# Shaping a minibinder against CutA

Our starting design was a 77-residue minibinder set against the divalent-cation tolerance protein CutA from Roseobacteraceae. Every complex here was modelled, and every binding outcome was predicted from those models rather than measured.

The target: MTSLPIIDIWVNCPTVESADTISAALIAQRFVACANRYPAIQSSYRWQGTLEHEEEHPLLLKTRAALAQQAEDAIRALHPYDVPPIIRLNIDGANQDYIDWVYSVTREG

The starting binder: RRGRKEDLPILKYAFRDDDGEEVPATFRGFSSEEEMRAYYLRLLAEGKTVDEIYEESKDFAAIAPDALAALLRVLRQ

The binder's N-terminal loop lay along target P80 to V83, with binder R2 reaching target E56. Its second strand crossed target A25, A28 and L78. Further along, binder A62 rested against target A74 and L78, binder A64 met target F31, and binder D66 formed a salt bridge with target R107.

## The loops around target A77, Y81 and F31

Trial 1 set F60->L against the starting design, our first reference, and its predicted binding was superior. Both side chains at this loop position only grazed target A77. Elsewhere, binder K58 gained a salt bridge with target D73, and a backbone hydrogen bond to target Q29 passed from binder A62 to P24, so the benefit may have been indirect. This variant became the reference.

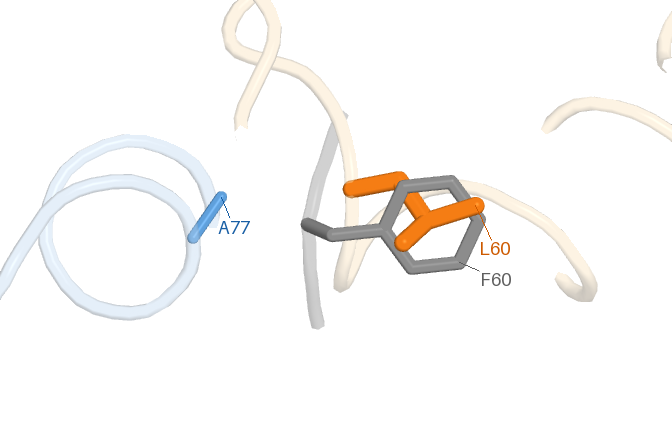
F60->L near target A77, with the old side chain gray, the new one orange and the target's residues blue. These views use one predicted model apiece and draw its polar contacts as dashes; some don't hold up in repeat predictions, and the text doesn't count them.

Trial 2 was R2->Y/G3->I, and according to the prediction it bound far worse than the reference. Tyrosine kept target Y81 and P85 but gave up arginine's contact with Y45 and its salt bridge with E56. Isoleucine retained the backbone hydrogen bond to target D82 and added packing against W47. Either the lost charge or a stiffer loop could have been responsible. We kept neither mutation.

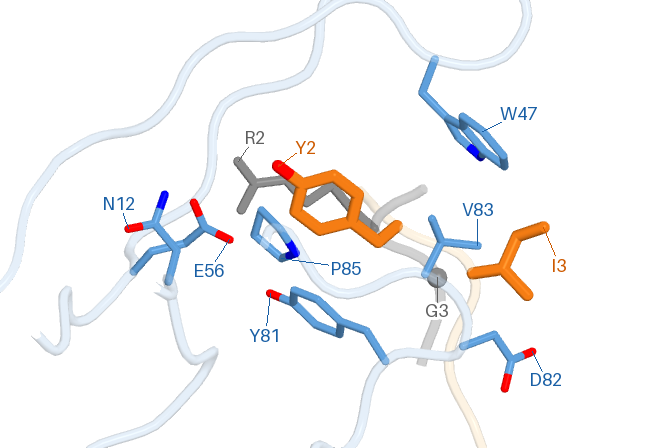
R2->Y/G3->I among target W47, E56, Y81, D82 and P85.

In trial 3, with A62->H/A64->G, the expected affinity sank far below the reference. The two loop alanines had touched target A74 and L78, and target Q29, F31 and R107, respectively. The variant could not be placed reliably, leaving no new contacts to inspect. Histidine may have been too bulky, or glycine too flexible, and both were dropped.

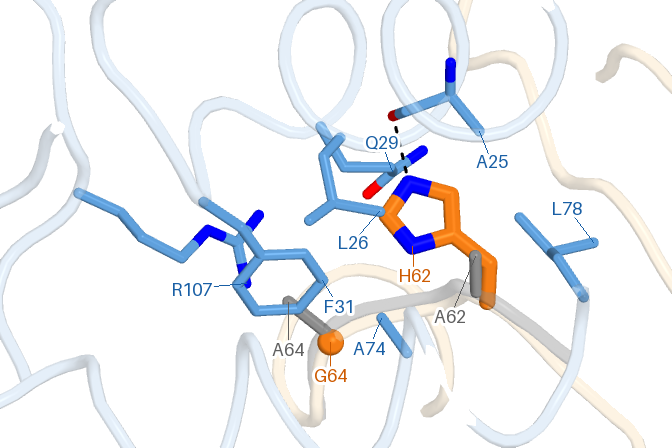
A62->H/A64->G with target Q29, F31, A74, L78 and R107.

## The binder's strands and flanking loops

Trial 4, I10->K, engaged the target less strongly in the model than the reference did. From the first strand, lysine touched target T21 just as isoleucine had, but binder R28 lost its packing against target L78. Replacing a branched side chain well suited to strands may have disturbed the neighboring strand. I10 stayed.

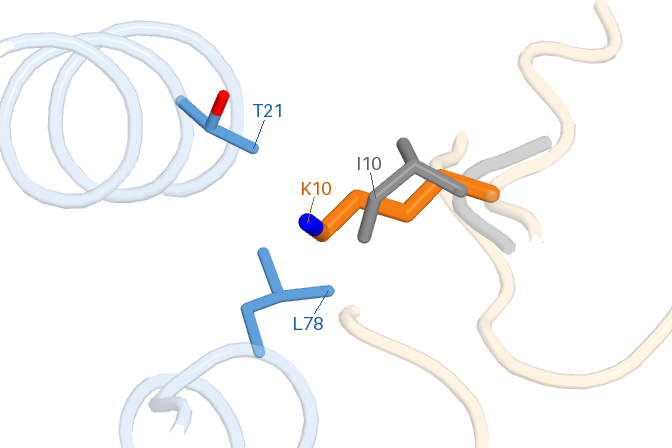
I10->K with target T21 and L78.

Given K5->A/A64->T in trial 5, the binder's hold was predicted to loosen sharply. Binder K5, in the N-terminal loop, had hydrogen-bonded to the backbone of target R76 and lain along P80, Y81 and D82. Alanine lacks that reach and that side-chain donor, while threonine adds a branch where binder A64 had met target F31. No dependable arrangement emerged, and this trial could not divide the blame. The reference stood.

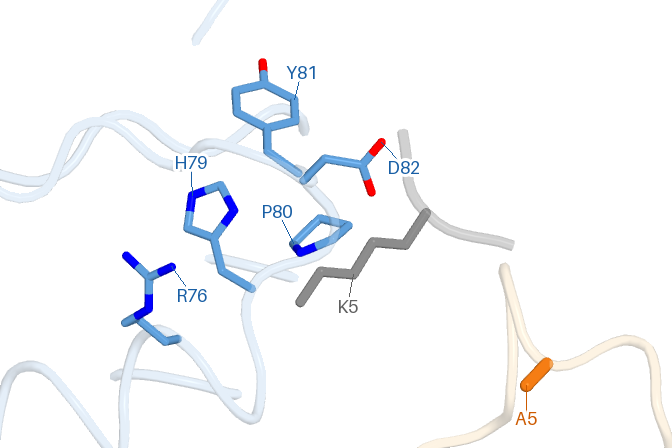
K5->A laid onto the earlier design's pose, with target R76, H79, P80, Y81 and D82.

In trial 6, G3->S/T26->Y rendered the binder more potent in predicted binding. Serine preserved glycine's backbone hydrogen bond to target D82. On the second strand, threonine had touched target A25 and L78, and tyrosine extended that footprint to T21 and A24. A broad ring lying over small helix side chains was a plausible explanation, although neither mutation was tested alone. Both entered the reference.

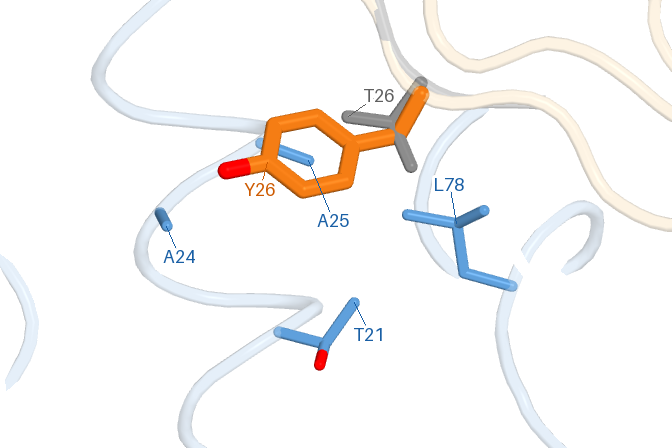
T26->Y against target T21, A24, A25 and L78.

Trial 7 compared R1->K/I10->F with that reference, and its computed binding was inferior. Binder R1 and I10 now made only glancing contacts. Lysine gained a hydrogen bond from its backbone to target E52, and phenylalanine settled against target T21. However, binder Y26 lost target T21, and binder R28 lost its hydrogen bond to the backbone of target A77. Perhaps changing I10 had again unsettled the adjacent strand. We set the pair aside.

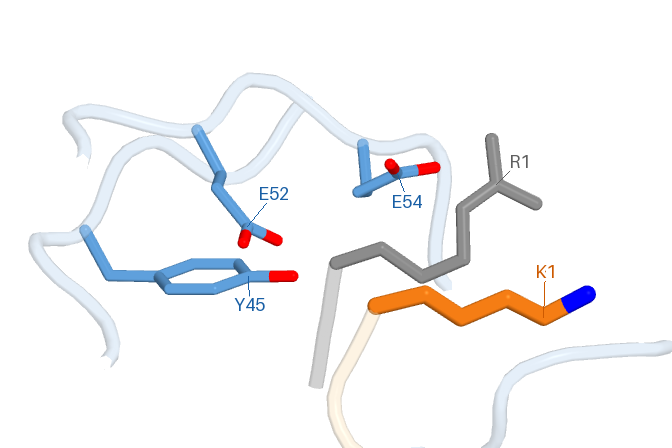
R1->K near target Y45, E52 and E54.

## Along target D82 and Q29

Trial 8 was R4->G, which according to the prediction bound about as well as the reference. Binder R4, in the N-terminal loop, had hydrogen-bonded to target D82 through its backbone, whereas glycine only brushed that residue. Neither the bond nor the positive charge appeared essential, despite the nearby acid. With nothing gained, R4 remained.

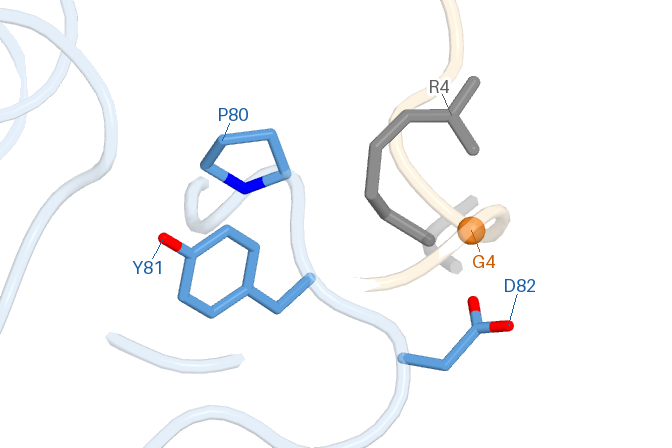
R4->G beside target P80, Y81 and D82.

Trial 9 took A64->T alone, and the expected affinity fell far below the reference. Threonine kept the backbone hydrogen bond to target Q29 and the contacts with F31 and R107, and even added packing against Q29. The contacts therefore did not explain the loss, though a branched residue may have strained this loop. The mutation was discarded, and it might have sufficed to cause the drop in trial 5.

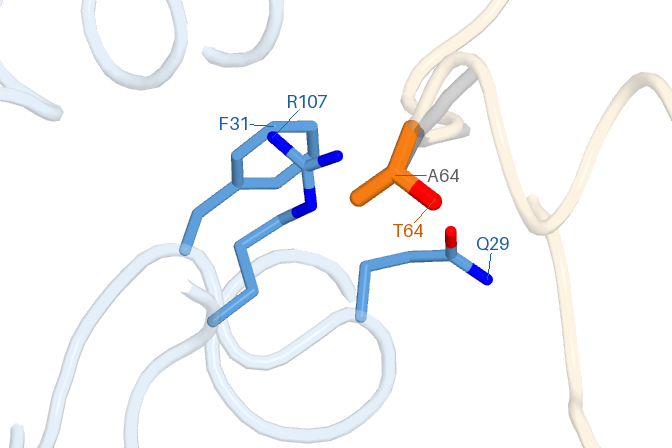
A64->T among target Q29, F31 and R107.

In trial 10, K5->R/P24->I engaged the target more strongly in the model than the reference did. Lysine had hydrogen-bonded to the backbone of target R76, with its own backbone bonding to target P80 and D82. Arginine gave up those last two bonds but reached the backbones of both R76 and A77. Its forked, positive tip is well suited to the carbonyls exposed at the end of a helix.

Isoleucine kept proline's packing against target A28 and its backbone hydrogen bond to Q29, and may have suited the second strand better. Either mutation could have supplied the gain, and both were carried into the reference.

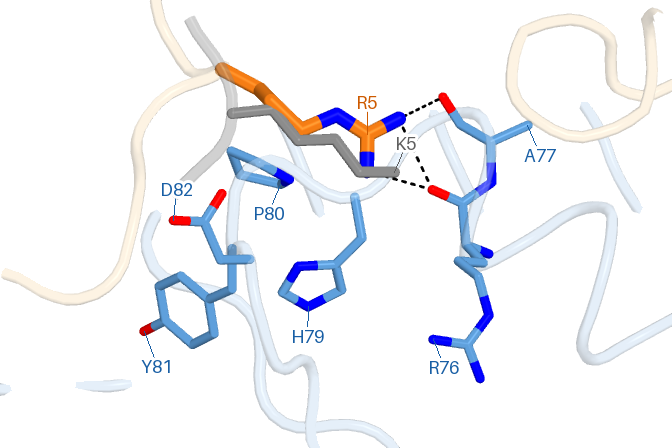
K5->R with target R76, A77, P80 and D82.

## Across target A74, L78 and E56

With A25->S/A61->L present in trial 11, the binder's grip was predicted to weaken greatly. Binder position 25, on the second strand, scarcely reached target Q29 before or after. In the loop, alanine 61 had skimmed target A77, and leucine skimmed A74 as well. Binder R5 and I10 even gained packing against target D82 and L78, respectively. These contacts offered no clear reason for the loss, and both alanines stayed.

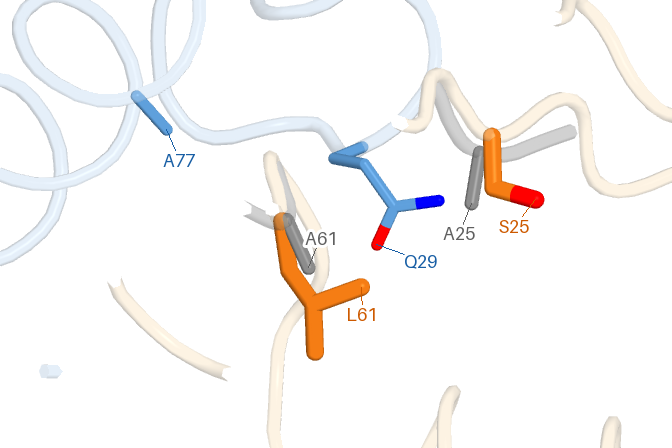
A25->S/A61->L near target Q29 and A77.

In trial 12, A62->Y made the binder far less potent in predicted binding. Alanine's methyl group had nestled against target A74 and L78, whereas the tyrosine variant found no convincing position on the target. Together with the histidine in trial 3, this suggested that the loop approached the target helix too closely to admit a ring. A62 was retained.

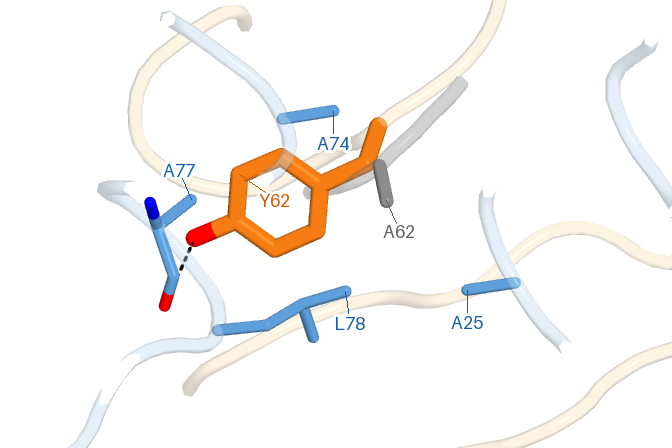
A62->Y with target A25, A74, A77 and L78.

Trial 13 set R2->Q against the reference, and their computed binding was essentially indistinguishable. Glutamine still lay against target Y45 and Y81 but lost W47 and the salt bridge with E56, while the backbone of binder R1 gained a hydrogen bond to target W47. The salt bridge thus seemed dispensable here, making lost charge alone a less likely account of trial 2. The reference kept R2.

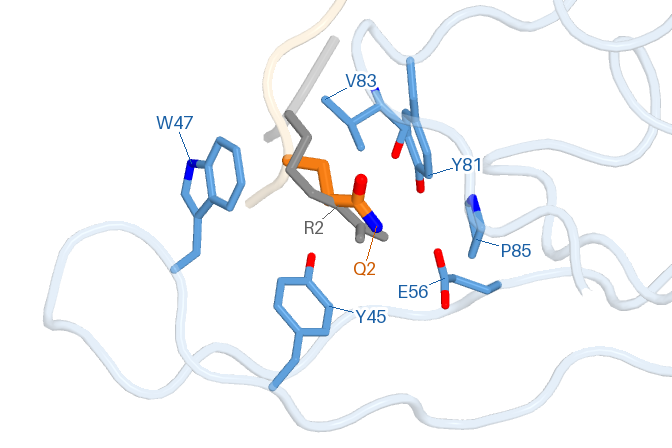
R2->Q among target Y45, W47, E56 and Y81.

## The second strand and the loop after helix 2

Trial 14 was F27->Y/I63->V, and the prediction had it binding far worse than the reference. Either ring at strand position 27 only grazed target L78, and valine met target Q29 as isoleucine had. Binder I24 lost target A28, although binder R1, I10 and K58 picked up contacts. The added hydroxyl or the shortened loop side chain may have disturbed the binder's own packing. Neither was adopted.

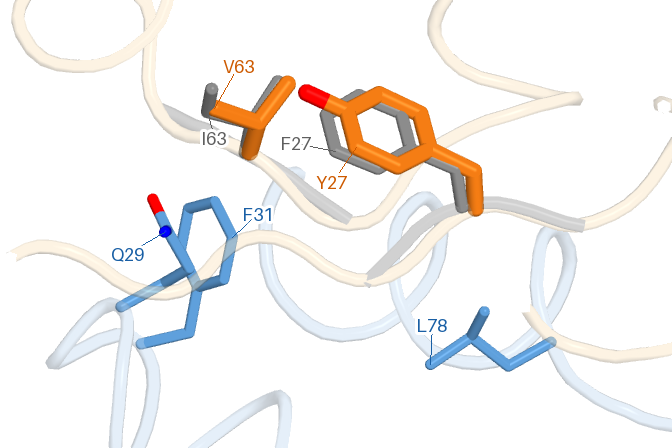
F27->Y/I63->V with target Q29, F31 and L78.

Trial 15, L60->V, engaged the target about as strongly in the model as the reference did. Valine, like leucine, made only slight contact with target A77. Set beside trial 1, this suggested that either aliphatic residue suited the loop better than phenylalanine, for reasons other than direct contact. L60 stayed.

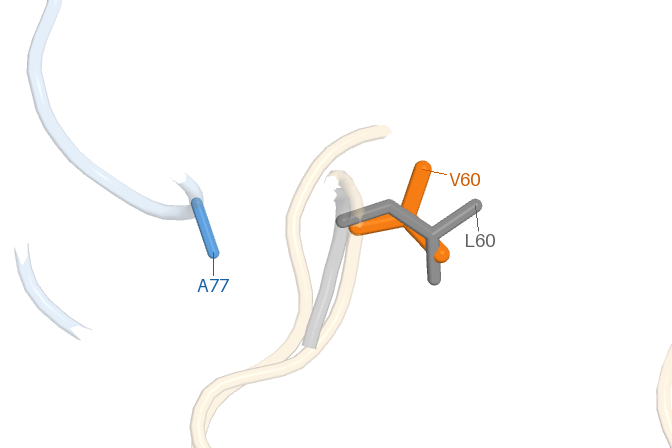
L60->V near target A77.

In trial 16, with Y26->F/I63->M, the binder's hold was predicted to loosen greatly. Phenylalanine covered target T21, A24, A25 and L78 just as tyrosine had, and methionine still touched target Q29, so the contacts left the result unexplained. The missing hydroxyl may have mattered. Two large losses involving binder I63 also hinted that its shape supported the loop, but it was never changed alone. We kept the reference.

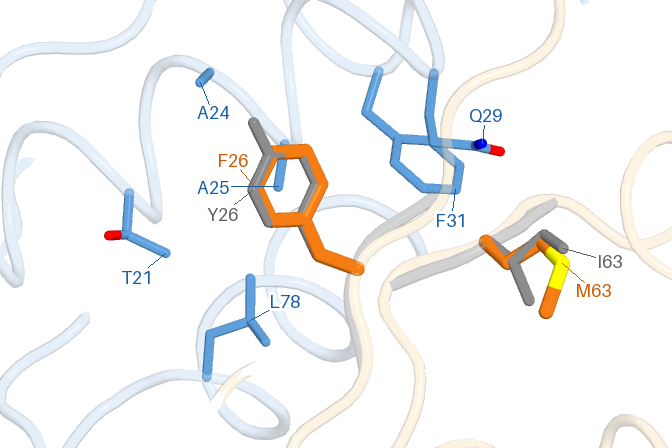
Y26->F/I63->M with target T21, A24, A25, Q29 and L78.

## The whole interface

The best design came from trial 10. It carried G3->S/K5->R/P24->I/T26->Y/F60->L and was predicted to bind far better than the start, with a confidently modelled interface.

Its sequence: RRSRREDLPILKYAFRDDDGEEVIAYFRGFSSEEEMRAYYLRLLAEGKTVDEIYEESKDLAAIAPDALAALLRVLRQ

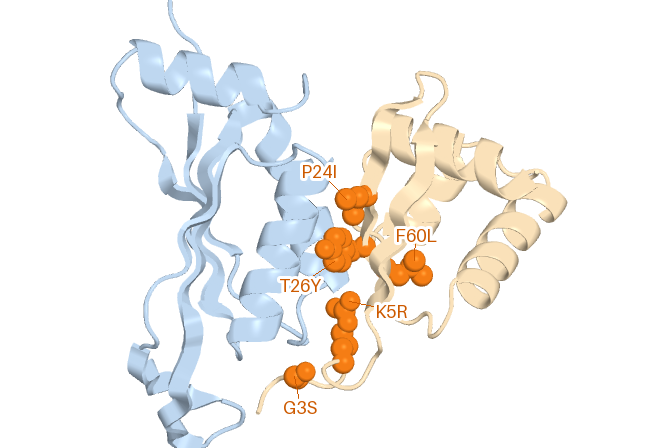
The final complex, with the target pale blue, the binder pale orange and the side chains that differ from the start as orange spheres.

So what did CutA want from a binder? The predictions favored small side chains where the loop met the target: alanine at binder 62 against target A74 and L78, and alanine at binder 64 against target F31 and R107. Tyrosine at the first or threonine at the second was enough for a large loss. Nearby, binder K58 and D66 formed salt bridges with target D73 and R107, though neither was tested.

On the second strand, the predictions favored tyrosine at binder 26, spread over target T21, A24, A25 and L78, and isoleucine at binder 24 beside target A28. These arrived with serine at binder 3 and arginine at binder 5, respectively, both of which hydrogen-bonded to the target's backbone in the final model, so the credit remained shared. Binder 60 did well with leucine or valine, while position 2 tolerated glutamine and position 4 glycine.

The predictions argued against lysine at binder 10 and, from paired mutations only, for caution with bulky residues at binder 2, 3, 10 and 61 and with replacing binder A25, F27 or I63. Keeping or adding contacts was often not enough to preserve predicted binding.